Side-chain substitutions in a minibinder against an Smr domain-containing protein

Target (Terrabacteria group): MHNLNLMGSNHLPSIDLHGMDRDTARILSKEFLEDQYSLGKRAVVIIHGKGKRVLKQEIHEMLKREKIVQDFFIDFFNDGATIVELIEKTKN

Starting binder, 89 residues: MTREEAQARLRELLPRMVARAPDPGEKIAEILEKGKPNPPPIEDPKVAILFVIHKRLRNGIEAAVEALVAAGIDEADAREATELVKELR

Here is the predicted structure of the unmutated complex.
Amino acid sequence: MHNLNLMGSNHLPSIDLHGMDRDTARILSKEFLEDQYSLGKRAVVIIHGKGKRVLKQEIHEMLKREKIVQDFFIDFFNDGATIVELIEKTKN
Amino acid sequence: MTREEAQARLRELLPRMVARAPDPGEKIAEILEKGKPNPPPIEDPKVAILFVIHKRLRNGIEAAVEALVAAGIDEADAREATELVKELR
């Protein structure tokens, strides 16, 4: 684990997309978000890497479109990761 | 201050902010979930503090500081953390 007090968020669910192409990363991260939302999670981490600005941009564009995403921002301790807030899951 | 120095300071400051606040988790969660009944608890109050700053900085430093102080965070800590986040954005 790389330096793990990412905002004290060691316990947040995460997906690591480094090394993936844009389309694969977008698809897997979208599935990850949907899975975590279904589990009731409110915050997750997407790791996209520091040197892959294309990957970061693709993920951020996807996040803007996702209805289950309330907000997101770059991890202030690690600019290769984005912290994502999910909307509250509606009770059935 | 360099980016690395700001990150180190913020990493040091966040645990102190949590330790010095009475019941920070519930009050911070209420601010994040404003207007919702029975909000789920935020698992990590340090993450919740950063979300509050991120959201409220859109309306200026004072808006973020006021929100954190309303959650019980020491004002000087809230102001320092907000300024550090602004530098790191």

The site includes target strand residues D71, F73, I83 and E85, and loop residues R42, F76 and F77. Binder helix 3 lies against the strands, helix 1 against F77, and helix 5 against F76. No affinity experiments back any of this; structures and outcomes are all predictions. Each round makes a substitution in the current lead, initially the starting binder.

Round 1 is D44E, at a loop residue that grazes target M7, G8 and S9. With it in place, the binder appears to match the lead in the prediction, so D44 stays. Glutamate brushes target M7 and L12, probably too lightly for its extra length to matter.

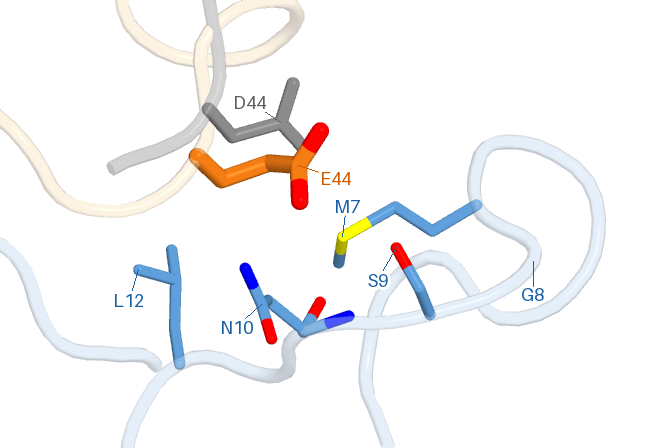
D44E near target M7, G8, S9, N10 and L12, with the old side chain gray, the new one orange and the target blue. Throughout, dashed lines are the polar contacts of just the one model drawn; the text counts only contacts that most of the models share.

Round 2, E33V, replaces a loop glutamate with no steady target contact. It is predicted to be a neutral change and is not kept. Valine finds no partner either.

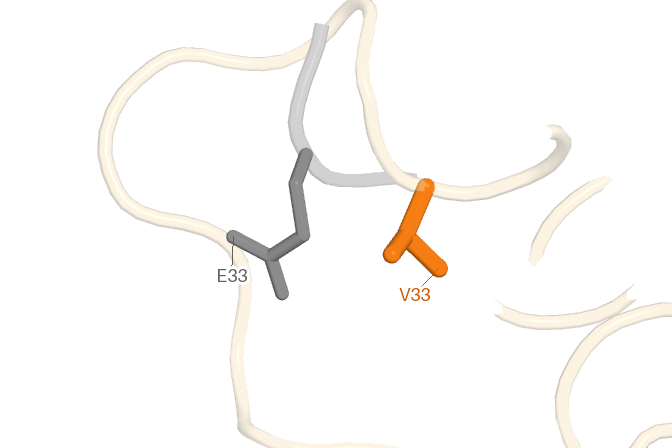
E33V, with the old binder overlaid on the new pose and no target residue close enough to draw.

Round 3 is L10Q in helix 1, where leucine packs against target F77. Should it be adopted, the target is expected to be held far more weakly. No reliable pose emerges, but a polar amide is plausibly a poor partner for that ring.

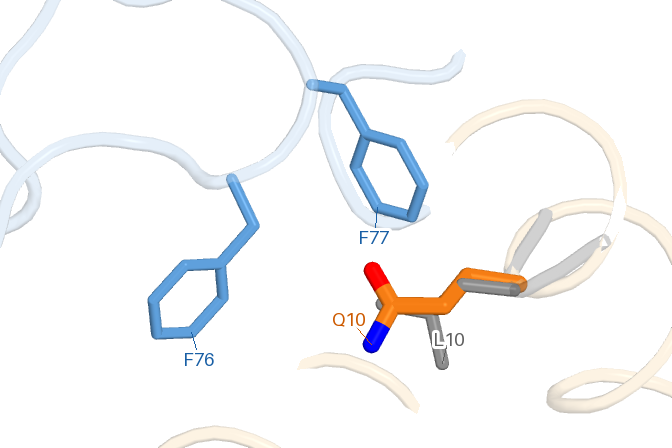
L10Q overlaid on the earlier design's pose, beside target F76 and F77.

Round 4 is H54Y in helix 3. Histidine rests on target D71 and F73 and hydrogen-bonds to D71. With tyrosine, the modelled binder appears to outbind the lead by a wide margin, and takes its place. Y54 keeps the packing without that hydrogen bond, while binder P40 and E43 gain backbone hydrogen bonds with target R42, and E43 meets target K41. The larger ring may seat helix 3 better and help the loop settle.

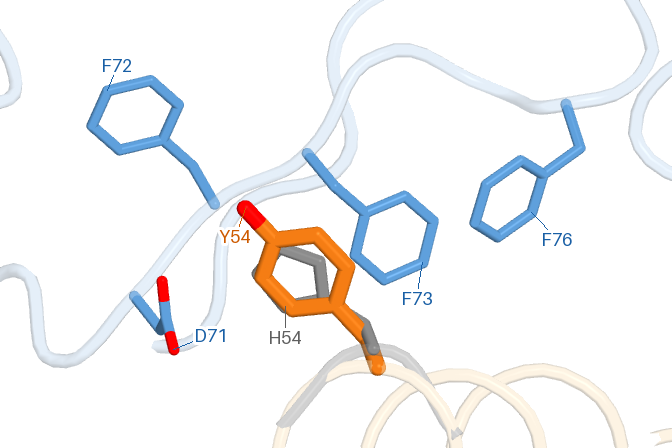
H54Y with target D71, F72, F73 and F76.

Round 5, R11L, changes another helix 1 residue lying on target F77. The prediction marks it as a much worse binder. Leucine still touches F77 and adds target H2, but binder E33 and P40 lose the bonds they now make to target R42. Arginine may suit the ring through its long, flat, charged side chain, though that does not explain the distant losses.

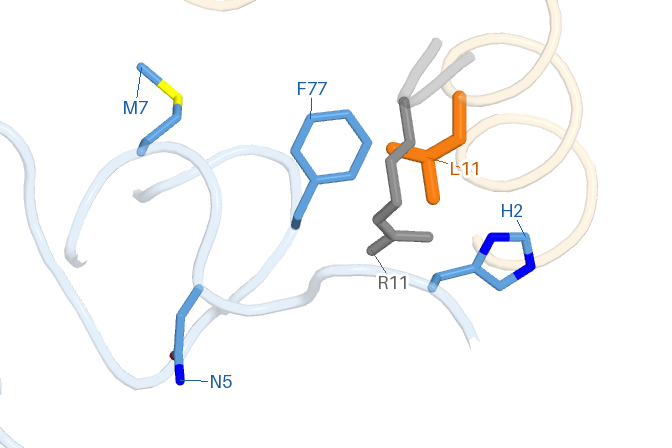
R11L with target H2, N5, M7 and F77.

Round 6 is K46G, at a lysine resting on target M7. Should glycine go in, the predicted hold is weaker. It hardly reaches M7 and probably loosens the local helical structure, which a salt bridge gained between binder K55 and target D71 does not offset.

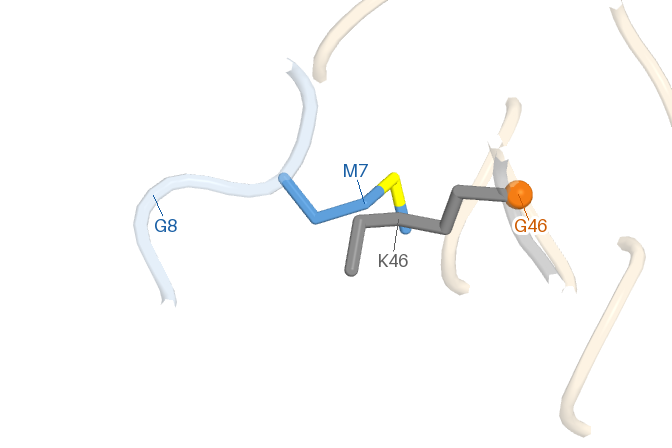
K46G with target M7 and G8.

Round 7 is I42D, at a loop residue packed against target A43. With aspartate, the binder is predicted to fall far short of the lead. D42 has no steady contact, the pose shifts, and binder E33 and P40 lose their bonds to target R42. Isoleucine likely gives the loop a nonpolar anchor that a carboxylate cannot supply.

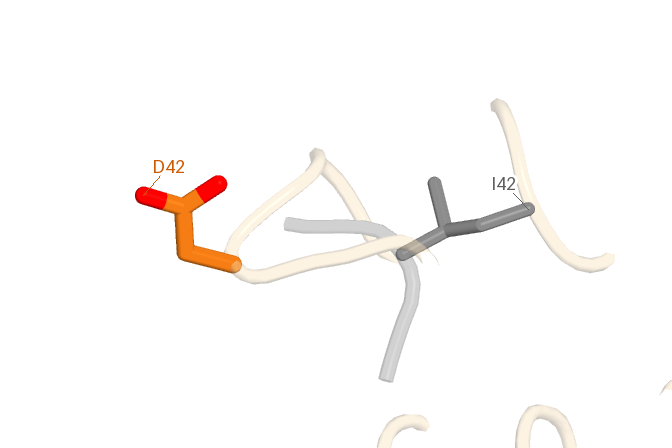
I42D, with the old binder overlaid on the new pose and no target residue within drawing range.

Round 8 is F51P in helix 3, where the ring spans target D71, F72, F73, I83, V84 and E85. The computed verdict is a much worse binder. The variant has no trustworthy pose; proline presumably both removes that broad packing and disrupts the helix.

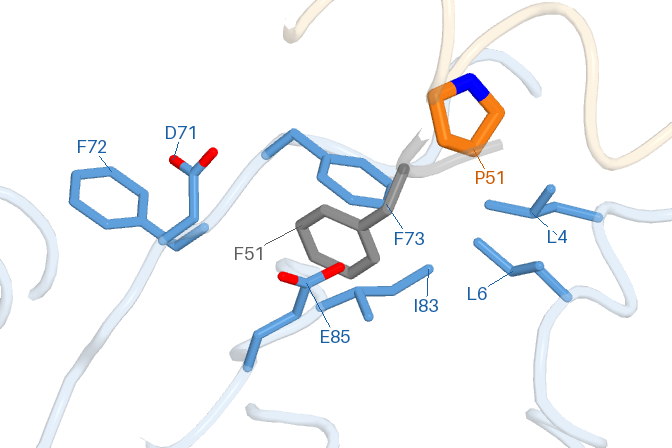
F51P with target L4, L6, D71, F72, F73, I83 and E85.

Round 9 is P40K in the loop. Proline packs on target R42 and E88 and makes a backbone hydrogen bond to R42. Should lysine replace it, the target is predicted to be held more tightly, so this becomes the lead, with Y54 carried along. K40 keeps those contacts and adds hydrogen bonds to the target's G40 backbone and, through its own backbone, to E88. The likely advantage is that lysine has backbone and side-chain donors, which proline lacks.

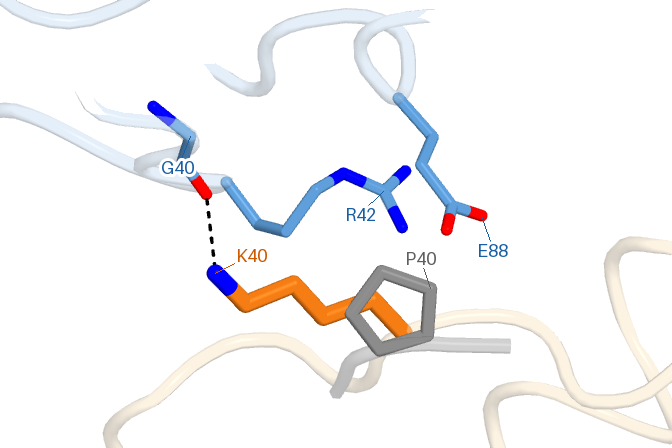
P40K with target G40, R42 and E88.

Round 10 is V85I in helix 5, against target F76. With isoleucine, the binder appears to underperform the lead in the model. I85 still touches F76, and binder Q7 and L10 now pack there too, but binder L50 loses it, and Y54 loses target D71 and a hydrogen bond to the F72 backbone. The added bulk may push helix 3 out of position.

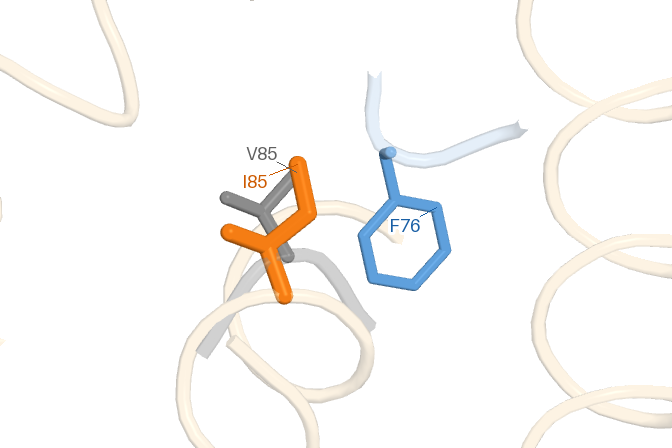
V85I with target F76.

Round 11, L50Q, changes a helix 3 leucine touching target M7, F73 and F76. The prediction labels it a far poorer binder. Glutamine keeps both rings and hydrogen-bonds to the F76 backbone, but loses M7, while binder F51 slips off target D71 and F72. A polar group probably fits this greasy pocket badly, even with a hydrogen bond.

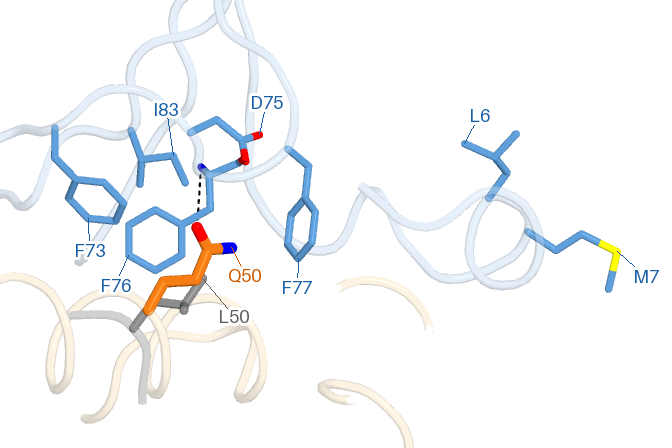
L50Q with target L6, M7, F73, D75, F76, F77 and I83.

Round 12 is P15E, at a helix 1 position without steady target contact. Should it be adopted, the expected hold is about equally tight, so the lead stands. Glutamate also stays clear of the target.

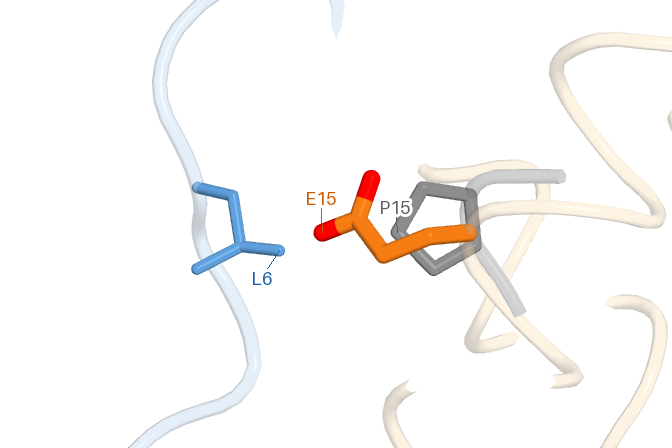
P15E with target L6.

Round 13 is R16E, next door and likewise out of contact. With the charge reversed, predicted binding matches the lead, which is retained. E16 has no target partner, probably explaining the indifference.

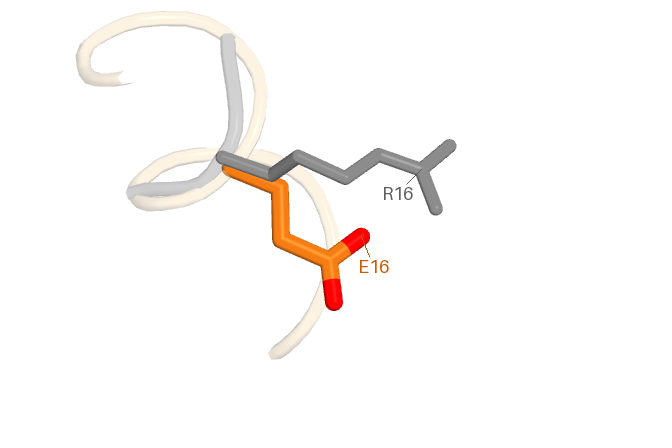
R16E, with no target residue near enough to show.

Round 14, R58K, alters a helix 3 arginine salt-bridged to target D71. It is computed to be roughly neutral and is not kept. Lysine makes no steady contact, suggesting that the bridge contributes little.

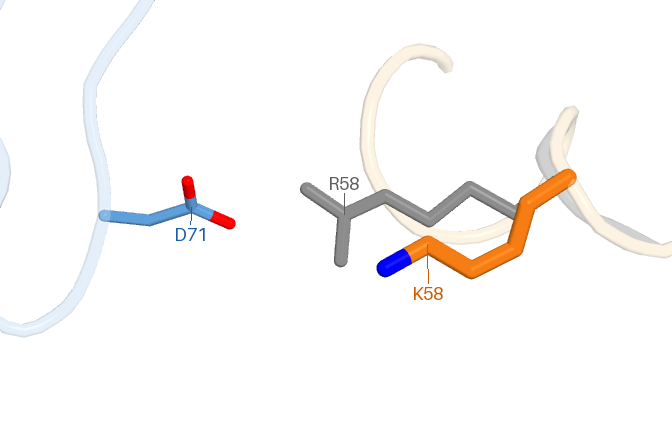
R58K with target D71.

Round 15 is E33D. In the current lead, this loop glutamate pairs with target R42 and sits near the like charges of target E85 and E88. Should it be shortened, the predicted hold stays about the same, and the lead is unchanged. Aspartate keeps the bridge, hydrogen-bonds to target Q70 and clears E88, but binder K36 loses its bridge to E88, and E43 and Y54 lose hydrogen bonds to the target backbone. Gains and losses may cancel.

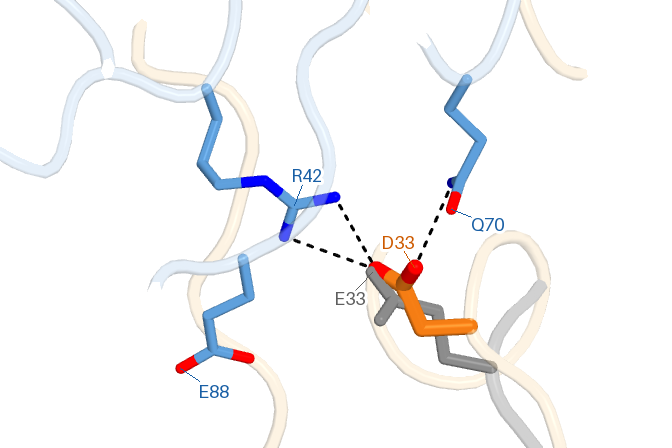
E33D with target R42, Q70 and E88.

Round 16 is L50F, returning to the leucine on target M7, F73 and F76. With phenylalanine, the modelled binder badly underperforms the lead. The ring reaches target F73, F76 and F77 but loses M7; as with glutamine, binder F51 leaves target F72 and binder E43 loses its bond to the target A43 backbone. Shape evidently matters here as well as hydrophobicity.

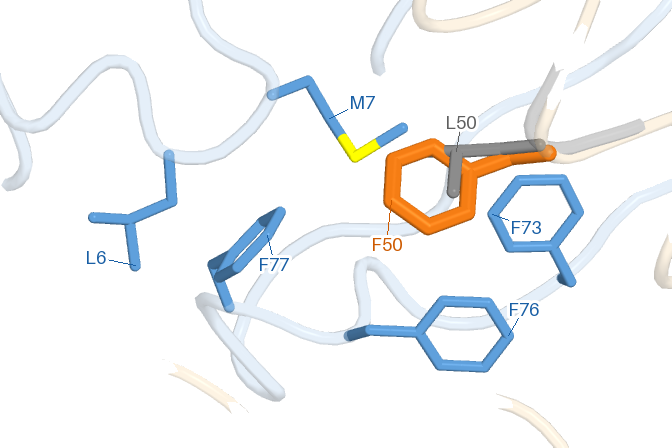
L50F with target L6, M7, F73, F76 and F77.

Round 17 is K46F, where lysine now only skims target M7. The prediction calls it a neutral change, so K46 stays. Phenylalanine packs on M7, while binder Y54 loses its hydrogen bond to the target F72 backbone. Taken with glycine, this suggests that having a side chain matters more than its charge.

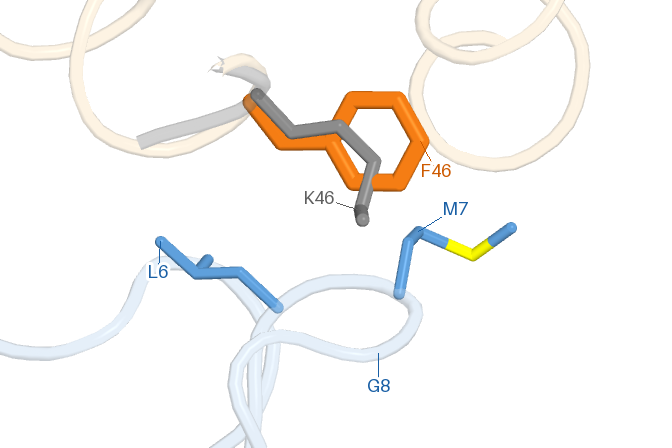
K46F with target L6, M7 and G8.

The best design is P40K/H54Y, predicted to bind far better than the start, with a confidently modelled interface: MTREEAQARLRELLPRMVARAPDPGEKIAEILEKGKPNPKPIEDPKVAILFVIYKRLRNGIEAAVEALVAAGIDEADAREATELVKELR

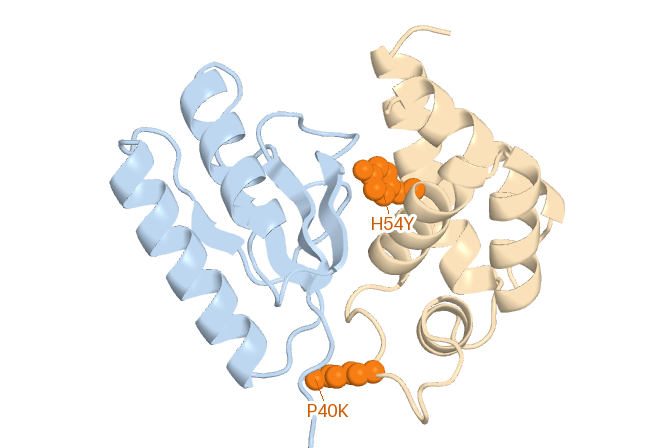
The final complex, target pale blue and binder pale orange, with side chains that differ from the start as orange spheres.

The predictions favor close nonpolar packing around target F73, F76 and F77. On the binder, that means F51 across the strands, tyrosine over histidine at 54, leucine at 10 and 50, arginine at 11, and valine over isoleucine at 85. In the binder loop, they favor nonpolar I42 against target A43 and a hydrogen-bond donor such as K40 beside target G40, R42 and E88. Binder positions 15, 16, 33, 44 and 58 tolerate the substitutions tried. The predictions argue against polar residues at 10, 42 and 50, extra bulk at 50 or 85, leucine at 11, glycine at 46 and proline at 51.